Mutating a nanobody against a cold shock domain protein

The target was a cold shock domain-containing protein from Lachnospiraceae, possibly a single domain of a longer chain.

Target sequence: MSSLMDEYLSQDREWGVITRFDTTKGYGFIKSKKDGASYFVHKSQCRSGCPEYGYLVEFSVGINKKTGKEQAENIIVIETPPYRKRYR

Starting nanobody, a VHH of 124 residues: QVQLVESGGGLVQPGGSLRLSCAASGFTLSNYHVAWFRQAPGKEREGVSWLFGIVGITTYVDSVKDRFTISRHNANNTVYLQMNMLKPEDTAIYYCAAVPPASYGRPRDRYVYWGQGTQVTVSS

Predicted complex (target, then binder):
């Protein structure tokens, strides 16, 4: 918990949009607003619960130790699509 | 002028409660991540709680979980830390920080703003 806060402050953060997230399989993808690339995200890196399509998130780019490929790490939701409250 | 001002600290007995305030002026806090940190004498600063972005997702260090609650009141441009069941080990100077999200401006324009701190002392 405290390492998450310290880690956040030391990281080079990017932001992007969740383009897919399969809650059953526990992974998805973020399209970065910095470079337009898509980054794999596993639920173990999601710090604010499972994200959904269209969520704006911030993240850092790291290397998956098992695959050697880039992935999104330390994902935090910063905005969700607008919710419209219906009058009753 | 941009500033954060903490208030609400003081002396309290173990088991007591305090509510800290972090009031922002010169910018709108609701767009920011807001964190509470604390520093006890002779120790490194440690994170206590975060309130993330407009969505307002909250996190807590394990030692304060279920005792402390962070909340944001946009009408006052203020974030609060409600501290219940206080213990002597919670004694520290408490600081708030406002951290712009990664979507804010250019990276070079992303500054972390810090308050000057407010003292919390838990002693019998």
């Amino acid at each position: 918990m405290s390492s998450l806060m310290d880690e956040y402050l030391s990281q080079d953060r990017e932001w992007g949009v969740i383009t897919r997230f399969d809650t059953t399989k526990g992974y998805g993808f973020i399209k970065s607003k910095k470079d337009g690339a898509s980054y794999f995200v596993h639920k173990s890196q999601c710090r604010s619960g499972c994200p959904e399509y269209g969520y704006l998130v911030e993240f850092s780019v790291g290397i998956n130790k098992k695959t050697g490929k880039e992935q999104a790490e330390n994902i935090i939701v910063i905005e969700t699509p607008p919710y419209r409250k219906r009058y009753r | 002028q941009v500033q954060l001002v903490e208030s609400g600290g003081g002396l309290v007995q173990p088991g007591g409660s305090l509510r800290l305030s972090c009031a922002a002026s010169g910018f709108t806090l609701s767009n920011y991540h807001v964190a509470w940190f604390r520093q006890a004498p002779g120790k490194e600063r440690e994170g206590v709680s975060w309130l993330f972005g407009i969505v307002g997702i909250t996190t807590y260090v394990d030692s304060v979980k279920d005792r402390f609650t962070i909340s944001r009141h946009n009408a006052n441009n203020t974030v609060y830390l409600q501290m219940n069941m206080l213990k002597p080990e919670d004694t520290a100077i408490y600081y708030c920080a406002a951290v712009p999200p990664a979507s804010y401006g250019r990276p070079r324009d992303r500054y972390v703003y810090w308050g000057q701190g407010t003292q919390v002392t838990v002693s019998s």

The starting site on the target combined a helix bearing Met5, Tyr8 and Leu9, strands bearing Glu14, Trp15, Glu58, Ile76, Ile78 and Glu79, and the loop residues Arg13 and Ser48. Numbering is sequential along each chain and follows no antibody scheme. Every structure and outcome here was computed, and none was measured. Each step mutated the incumbent, the best nanobody so far, and was judged against it.

Step 1. The mutation p.His33Phe replaced a CDR1 histidine that lay against the target's Tyr8 and Glu58 and hydrogen-bonded to both. It was predicted to be strongly deleterious, and no reliable complex emerged. Phenylalanine keeps a flat ring but lacks the imidazole nitrogens, so it probably left those polar groups covered and without a partner.

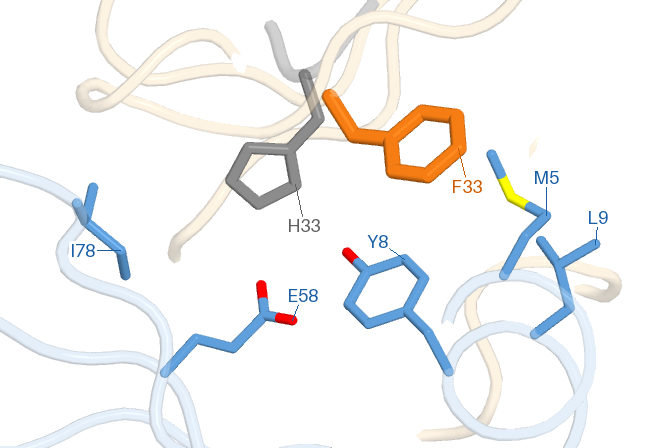
The p.His33Phe mutation near the target's Tyr8 and Glu58, with the old side chain in gray, the new one in orange and target residues in blue. The close-ups each come from a single predicted structure, whose polar contacts are dashed; only those that persist from model to model count as bonds in the text.

Step 2. In CDR3, p.Arg110Ser shortened an arginine that only grazed the target's Arg13. The change was predicted to be deleterious, leaving the binding mode uncertain. So faint a contact does not explain the loss, though the arginine may have supported its own loop or complemented acidic groups on the target.

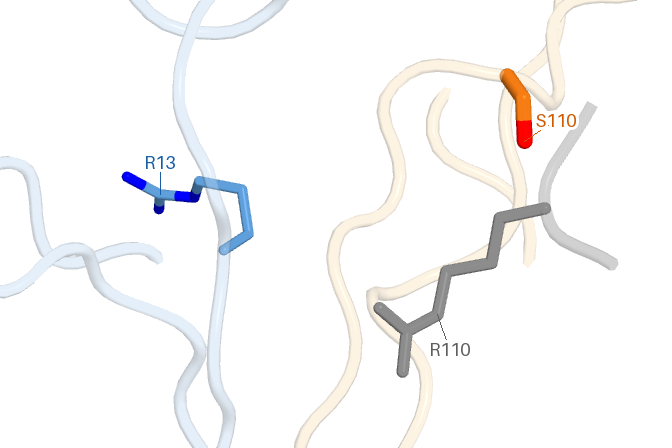
The p.Arg110Ser variant, superposed on the earlier pose, near the target's Arg13.

Step 3. The pair p.Ile54Arg/p.Ala102Pro altered CDR2 and CDR3. Ile54 had rested against the target's Glu79, while Ala102 sat among Arg13, Glu14, Trp15 and Glu58 and hydrogen-bonded to Glu58 through its backbone. Together the mutations were predicted to be deleterious, with no dependable placement of the nanobody. Proline has no amide hydrogen to donate, which may have broken that bond, but the arginine could also have been responsible.

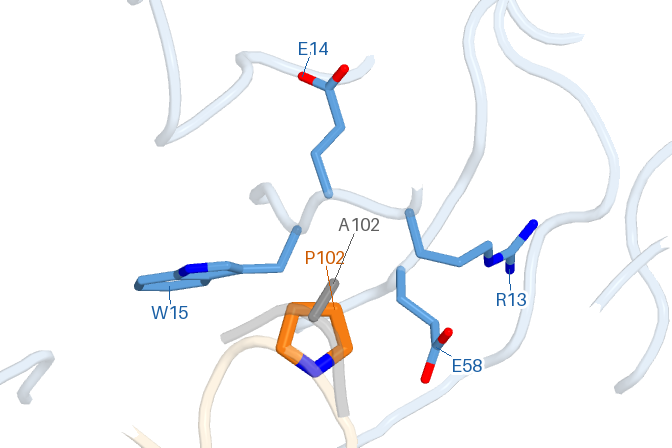
The p.Ala102Pro mutation among the target's Arg13, Glu14, Trp15 and Glu58.

Step 4. With p.Ile57Arg/p.Ala102Asp, charges replaced a CDR2 isoleucine touching the target's Ser48 and the alanine beside Glu14 and Glu58. A strongly deleterious effect was predicted, and the complex could not be modelled with confidence. Aspartate was plausibly repelled by the glutamates, although its effect could not be separated from that of the arginine.

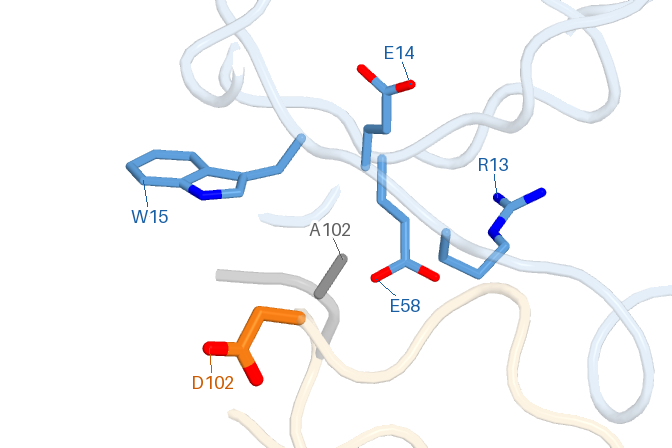
The p.Ala102Asp mutation, superposed on the earlier pose, near the target's Glu14, Trp15 and Glu58.

Step 5. The CDR3 mutation p.Ser103Thr added a methyl group to a serine lying against the target's Trp15. This was predicted to be deleterious, and no trustworthy pose resulted. Threonine keeps the hydroxyl but branches close to the backbone, so it may have crowded the tryptophan or strained the loop.

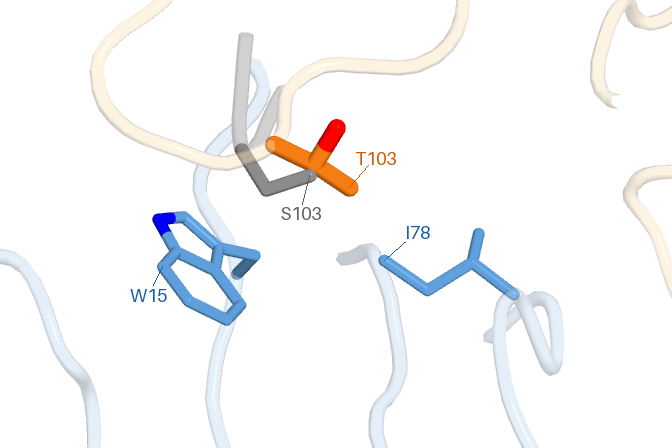
The p.Ser103Thr mutation near the target's Trp15 and Ile78.

Step 6. Next, p.His33Tyr put a phenol in place of the imidazole that bonded to the target's Tyr8 and Glu58. It was predicted to be deleterious, though less so than phenylalanine, and the pose was unreliable. Tyrosine can form hydrogen bonds, but its hydroxyl lies farther out than the histidine nitrogens and probably could not reproduce their geometry.

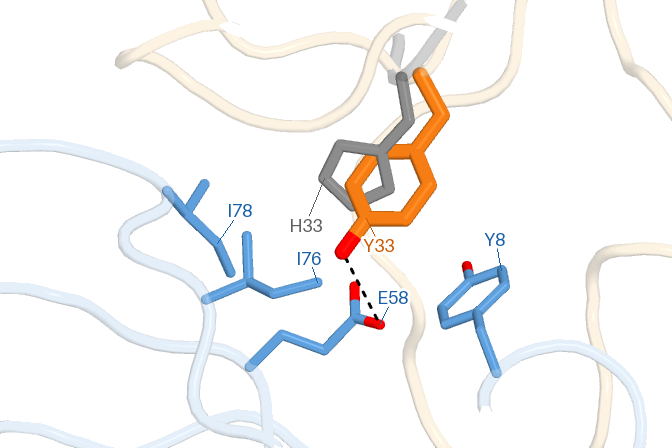
The p.His33Tyr mutation near the target's Tyr8, Glu58, Ile76 and Ile78.

Step 7. In p.His33Tyr/p.Ile57Val, the same replacement beside the target's Tyr8 and Glu58 was combined with a trimming of the isoleucine touching Ser48. The combination was predicted to be deleterious and gave no well-defined complex. The tyrosine alone could account for this, and valine brought no evident rescue.

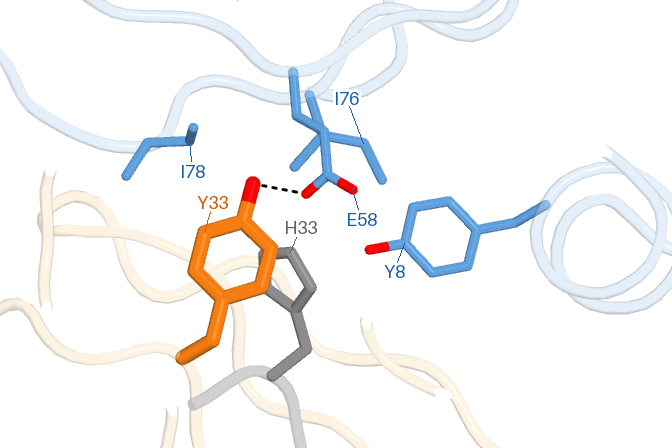
The p.His33Tyr mutation of this pair, with the target's Tyr8, Glu58, Ile76 and Ile78.

Step 8. The pair p.His33Tyr/p.Ala102Met changed two residues that hydrogen-bonded to the target's Glu58, one by its side chain and one by its backbone. The effect was predicted to be strongly deleterious, with the nanobody's position unresolved. Since tyrosine alone had cost less, methionine seemed to add to the damage in this background, perhaps by fitting poorly among the target's Arg13, Glu14 and Trp15.

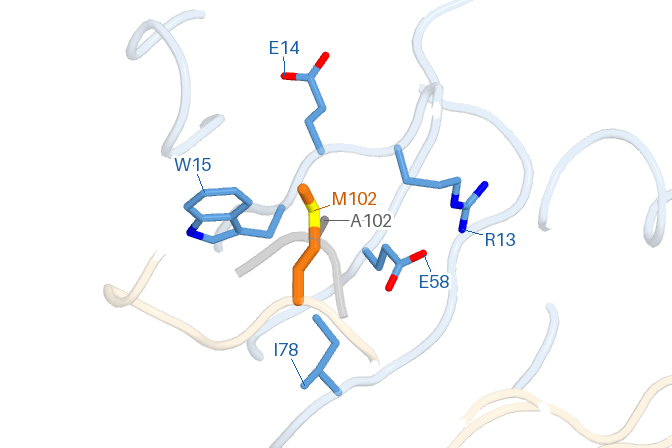
The p.Ala102Met mutation near the target's Arg13, Glu14, Trp15 and Glu58.

Step 9. The mutation p.Ser103Asp placed a carboxylate where serine had met the target's Trp15. It was predicted to be deleterious and yielded no credible pose. An acid is costly to strip of water beside an aromatic ring, and, taken with the threonine result, this suggested that the position suited a small, uncharged residue.

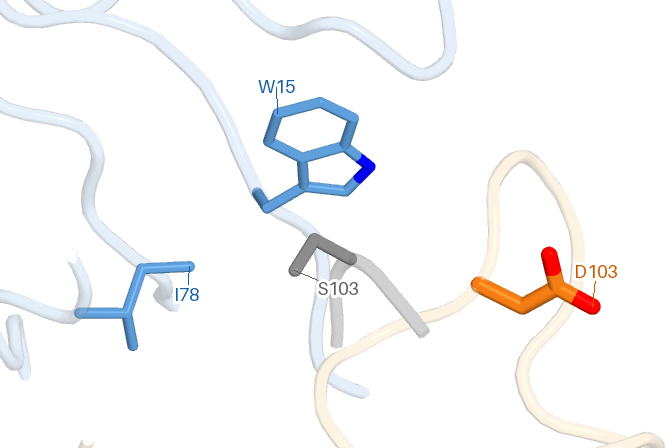
The p.Ser103Asp variant, superposed on the earlier pose, near the target's Trp15 and Ile78.

Step 10. In CDR3, p.Pro101Arg exchanged a proline nestled against the target's Ile78 for a long, charged residue. The prediction was deleterious, with no convincing binding mode. Proline probably supplied both a compact nonpolar contact and a restraint on the loop, neither of which arginine would preserve.

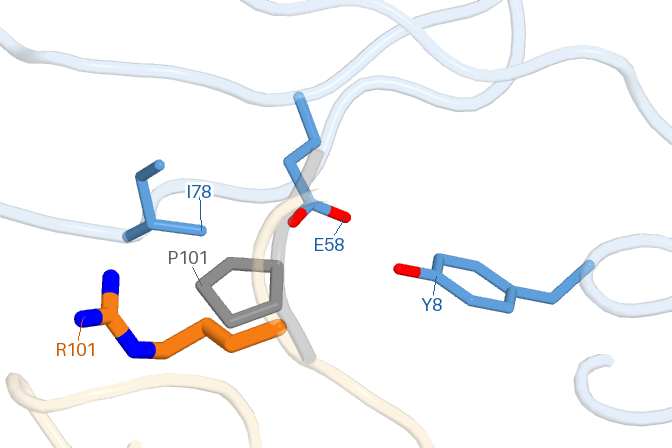
The p.Pro101Arg mutation near the target's Tyr8, Glu58 and Ile78.

Step 11. The pair p.Ile57Phe/p.Ala102Trp introduced aromatic rings at the isoleucine beside the target's Ser48 and the alanine among Arg13, Glu14, Trp15 and Glu58. It was predicted to be beneficial and became the incumbent. The pose shifted, with Phe57 contacting the target's Arg47, Ser48 and Ile76, and Trp102 meeting Trp15 and Tyr87 while its backbone bonded to Trp15. The nanobody's Val55 gained a backbone hydrogen bond with the target's Ile78, and its Ile54 reached Arg84. His33 lost Tyr8 but kept its bond to Glu58. Broader nonpolar contact probably outweighed the losses, though this step could not credit either ring alone.

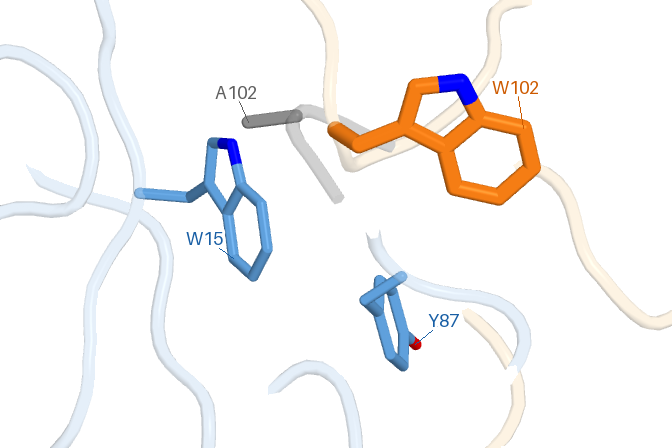
The p.Ala102Trp mutation near the target's Trp15 and Tyr87, with the old binder superposed on the new pose.

Step 12. The mutation p.Arg110Gln removed the charge from an arginine that now formed a salt bridge with the target's Glu58, hydrogen-bonded to Tyr8 and lay against the like-charged Arg13. It was predicted to be deleterious. Glutamine made no lasting contact with the target, and the nanobody's Ile54 lost Arg84, although its Arg108 gained Leu9. The salt bridge and hydrogen bond apparently mattered more than any repulsion from Arg13.

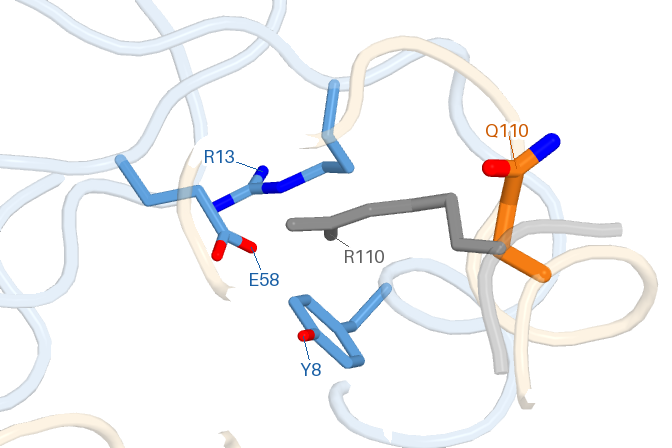
The p.Arg110Gln mutation near the target's Tyr8, Arg13 and Glu58.

Step 13. With p.Phe57Glu/p.Trp102Phe, an acid replaced the ring against the target's Arg47, Ser48 and Ile76, and a smaller ring replaced the indole against Trp15 and Tyr87. The pair was predicted to be neutral, so the incumbent was kept. Glu57 merely brushed the target, whereas Phe102 contacted Trp15, Leu56, Ile78 and Tyr87. The nanobody's Val55 also gained the target's Val77, and its Arg108 engaged Leu9. Phenylalanine seemed able to serve at 102, though a gain at one position might have masked a loss at the other.

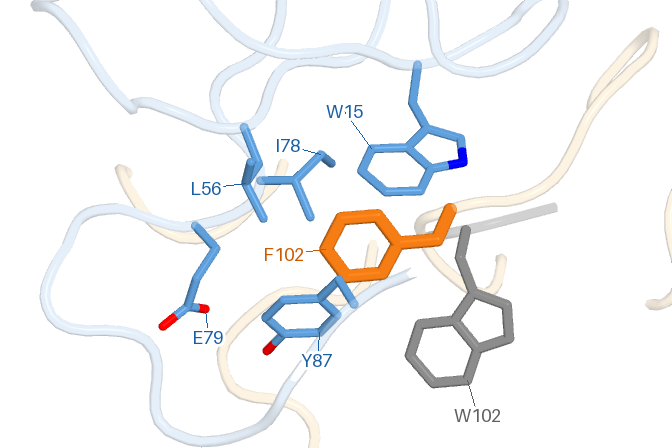
The p.Trp102Phe mutation near the target's Trp15, Leu56, Ile78 and Tyr87.

Step 14. The CDR3 mutation p.Pro100Tyr replaced a proline that had no persistent contact with the target. It was predicted to be beneficial and was carried forward. Tyrosine made no regular contact either, but Trp102 now reached the target's Leu56 and Ile78, and Arg108 formed a backbone hydrogen bond with Leu9. Trp102 lost its backbone bond to Trp15, and Ile54 lost Arg84. The gain was probably indirect, with the removal of proline letting CDR3 settle differently.

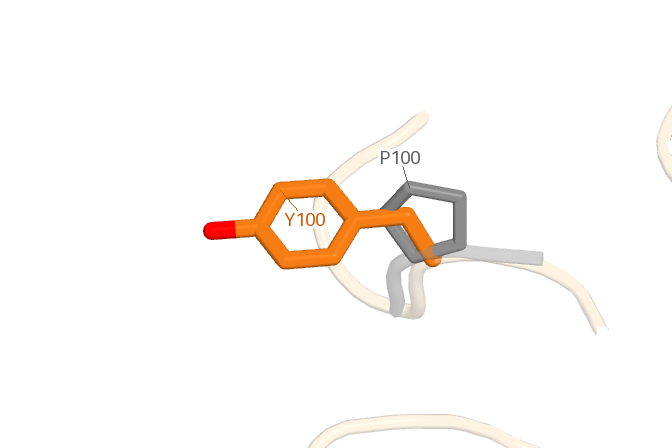
The p.Pro100Tyr mutation, with no target residue close enough to be drawn.

Step 15. In p.Gly105Leu, a side chain was added to a CDR3 glycine whose backbone hydrogen-bonded to that of the target's Arg13. This was predicted to be strongly deleterious, and no reliable pose remained. Glycine permits close approach and unusual backbone angles, and leucine probably denied the loop one or both.

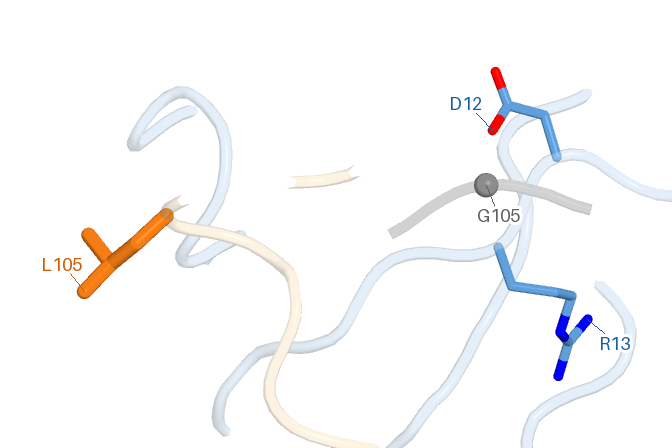
The p.Gly105Leu variant, superposed on the earlier pose, near the target's Asp12 and Arg13.

Step 16. The mutation p.Pro107Ser replaced a CDR3 proline lying against the target's Tyr8, Leu9 and Arg13. Predicted to be strongly beneficial, it joined the incumbent. Serine stayed against Tyr8 and Leu9, hydrogen-bonded to the backbone of Tyr8 and made a backbone-to-backbone bond with Gln11. Farther away, the nanobody's Ser30 and Asn31 bonded to the target's Arg84, and Ile54 regained it. Serine offers a hydroxyl and an amide hydrogen that proline lacks, which probably suited the exposed backbone at the end of the target's helix.

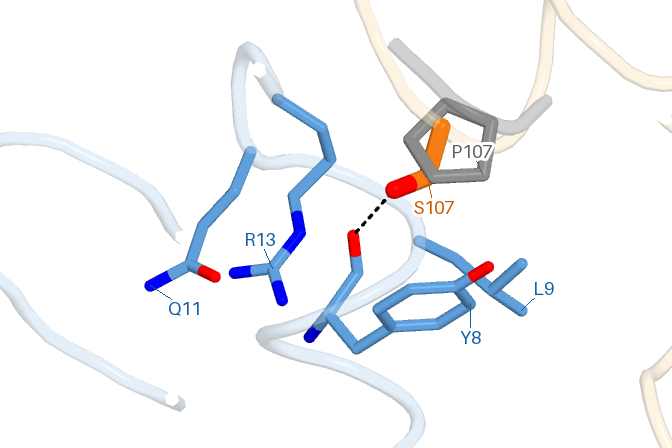
The p.Pro107Ser mutation near the target's Tyr8, Leu9, Gln11 and Arg13.

Step 17. The reversion p.Trp102Ala removed an indole that by now touched the target's Trp15, Leu56, Ile78, Glu79 and Arg86. A strongly deleterious effect was predicted. The pose shifted, and alanine lay against Arg13 and Glu58, with backbone bonds to Tyr8, Trp15 and Glu58. The nanobody's His33 traded Ile78 for Tyr8, while Phe52 lost Met5 and Tyr104 lost Glu14. This single change isolated the value of the tryptophan in this background, suggesting that hydrogen bonds could not replace its cover of the nonpolar patch.

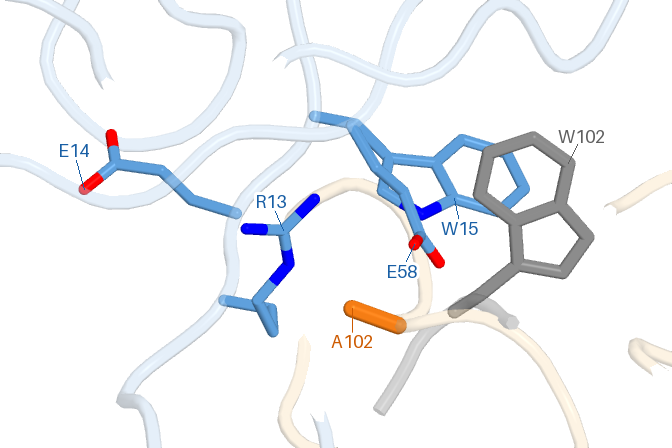
The p.Trp102Ala mutation near the target's Arg13, Trp15 and Glu58, with the old binder superposed on the new pose.

Step 18. The pair p.Phe57Ile/p.Arg110Gln removed the ring against the target's Arg47 and Ser48, along with the arginine that touched Arg13 and paired with Glu58. It was predicted to be strongly deleterious. The nanobody took a different pose, with Ile57 against the target's Trp15 and Ile78 and Gln110 making no stable contact. Loss of the salt bridge probably contributed, as in step 12, but the share due to position 57 remained unclear.

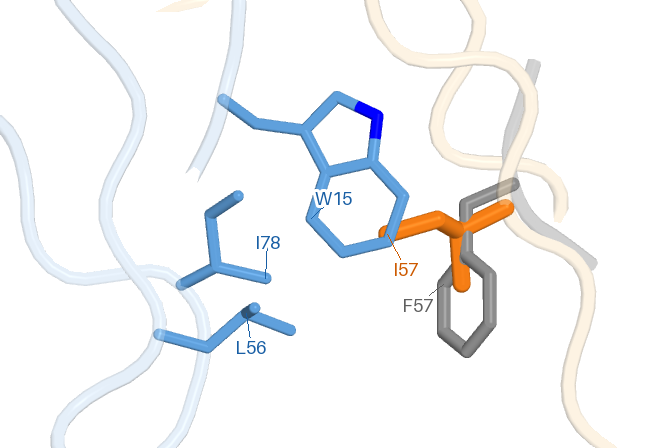
The p.Phe57Ile mutation near the target's Trp15, Leu56 and Ile78, with the old binder superposed on the new pose.

Step 19. The mutation p.Tyr100Phe took the hydroxyl from a tyrosine that only skimmed the target's Arg86 and Tyr87. It was predicted to be neutral, and tyrosine was retained. Phenylalanine just grazed the target's Arg88. The hydroxyl appeared dispensable, consistent with this position acting mainly through the shape of the loop.

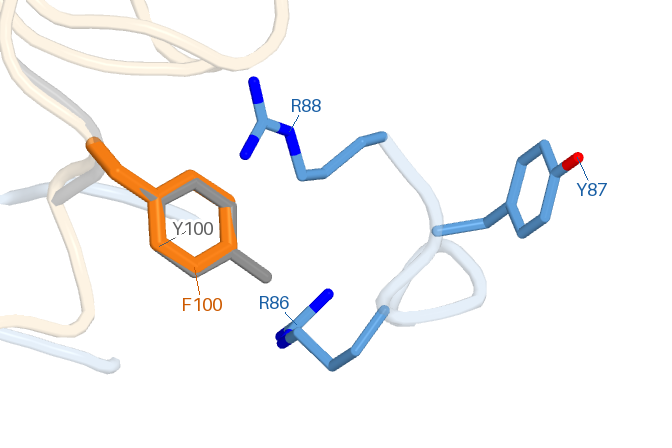
The p.Tyr100Phe mutation near the target's Arg86, Tyr87 and Arg88.

The best design was the incumbent from step 16, carrying p.Ile57Phe/p.Pro100Tyr/p.Ala102Trp/p.Pro107Ser. Its interface was modelled with confidence, and it was predicted to be a large improvement on the starting nanobody.

Final sequence: QVQLVESGGGLVQPGGSLRLSCAASGFTLSNYHVAWFRQAPGKEREGVSWLFGIVGFTTYVDSVKDRFTISRHNANNTVYLQMNMLKPEDTAIYYCAAVYPWSYGRSRDRYVYWGQGTQVTVSS

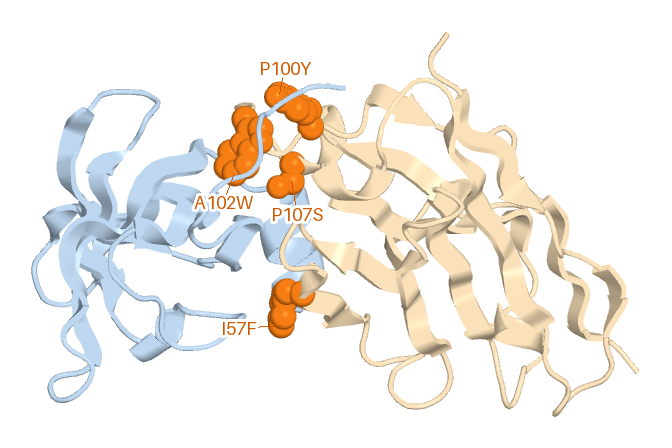
The final complex, with the target in pale blue, the nanobody in pale orange and the side chains that differ from the start as orange spheres.

Against this target, the predictions favored an aromatic residue at nanobody position 102, covering the target's Trp15, Leu56 and Ile78. Tryptophan had the clearest support, and phenylalanine was tolerated in one paired change. They also favored His33 and Arg110 as partners for the target's Glu58, and a CDR3 able to bond with the target's backbone, using glycine at 105 and serine at 107. Pro101 and Ser103 were best left compact, while either tyrosine or phenylalanine served at 100. Phenylalanine at 57 was retained, but its own contribution was never isolated.

The modelled interface also relied on contacts that were not tested singly. The nanobody's Phe37, Trp50 and Phe52 covered the target's helix around Met5, Tyr8 and Leu9, the backbones of Ile54 and Val55 bonded to Ile78, and Ser30 and Asn31 engaged Arg84. The predictions argued against larger rings at 33, loss of the arginine at 110, a return to alanine at 102 or proline at 107, and added bulk or charge at 101, 103 or 105.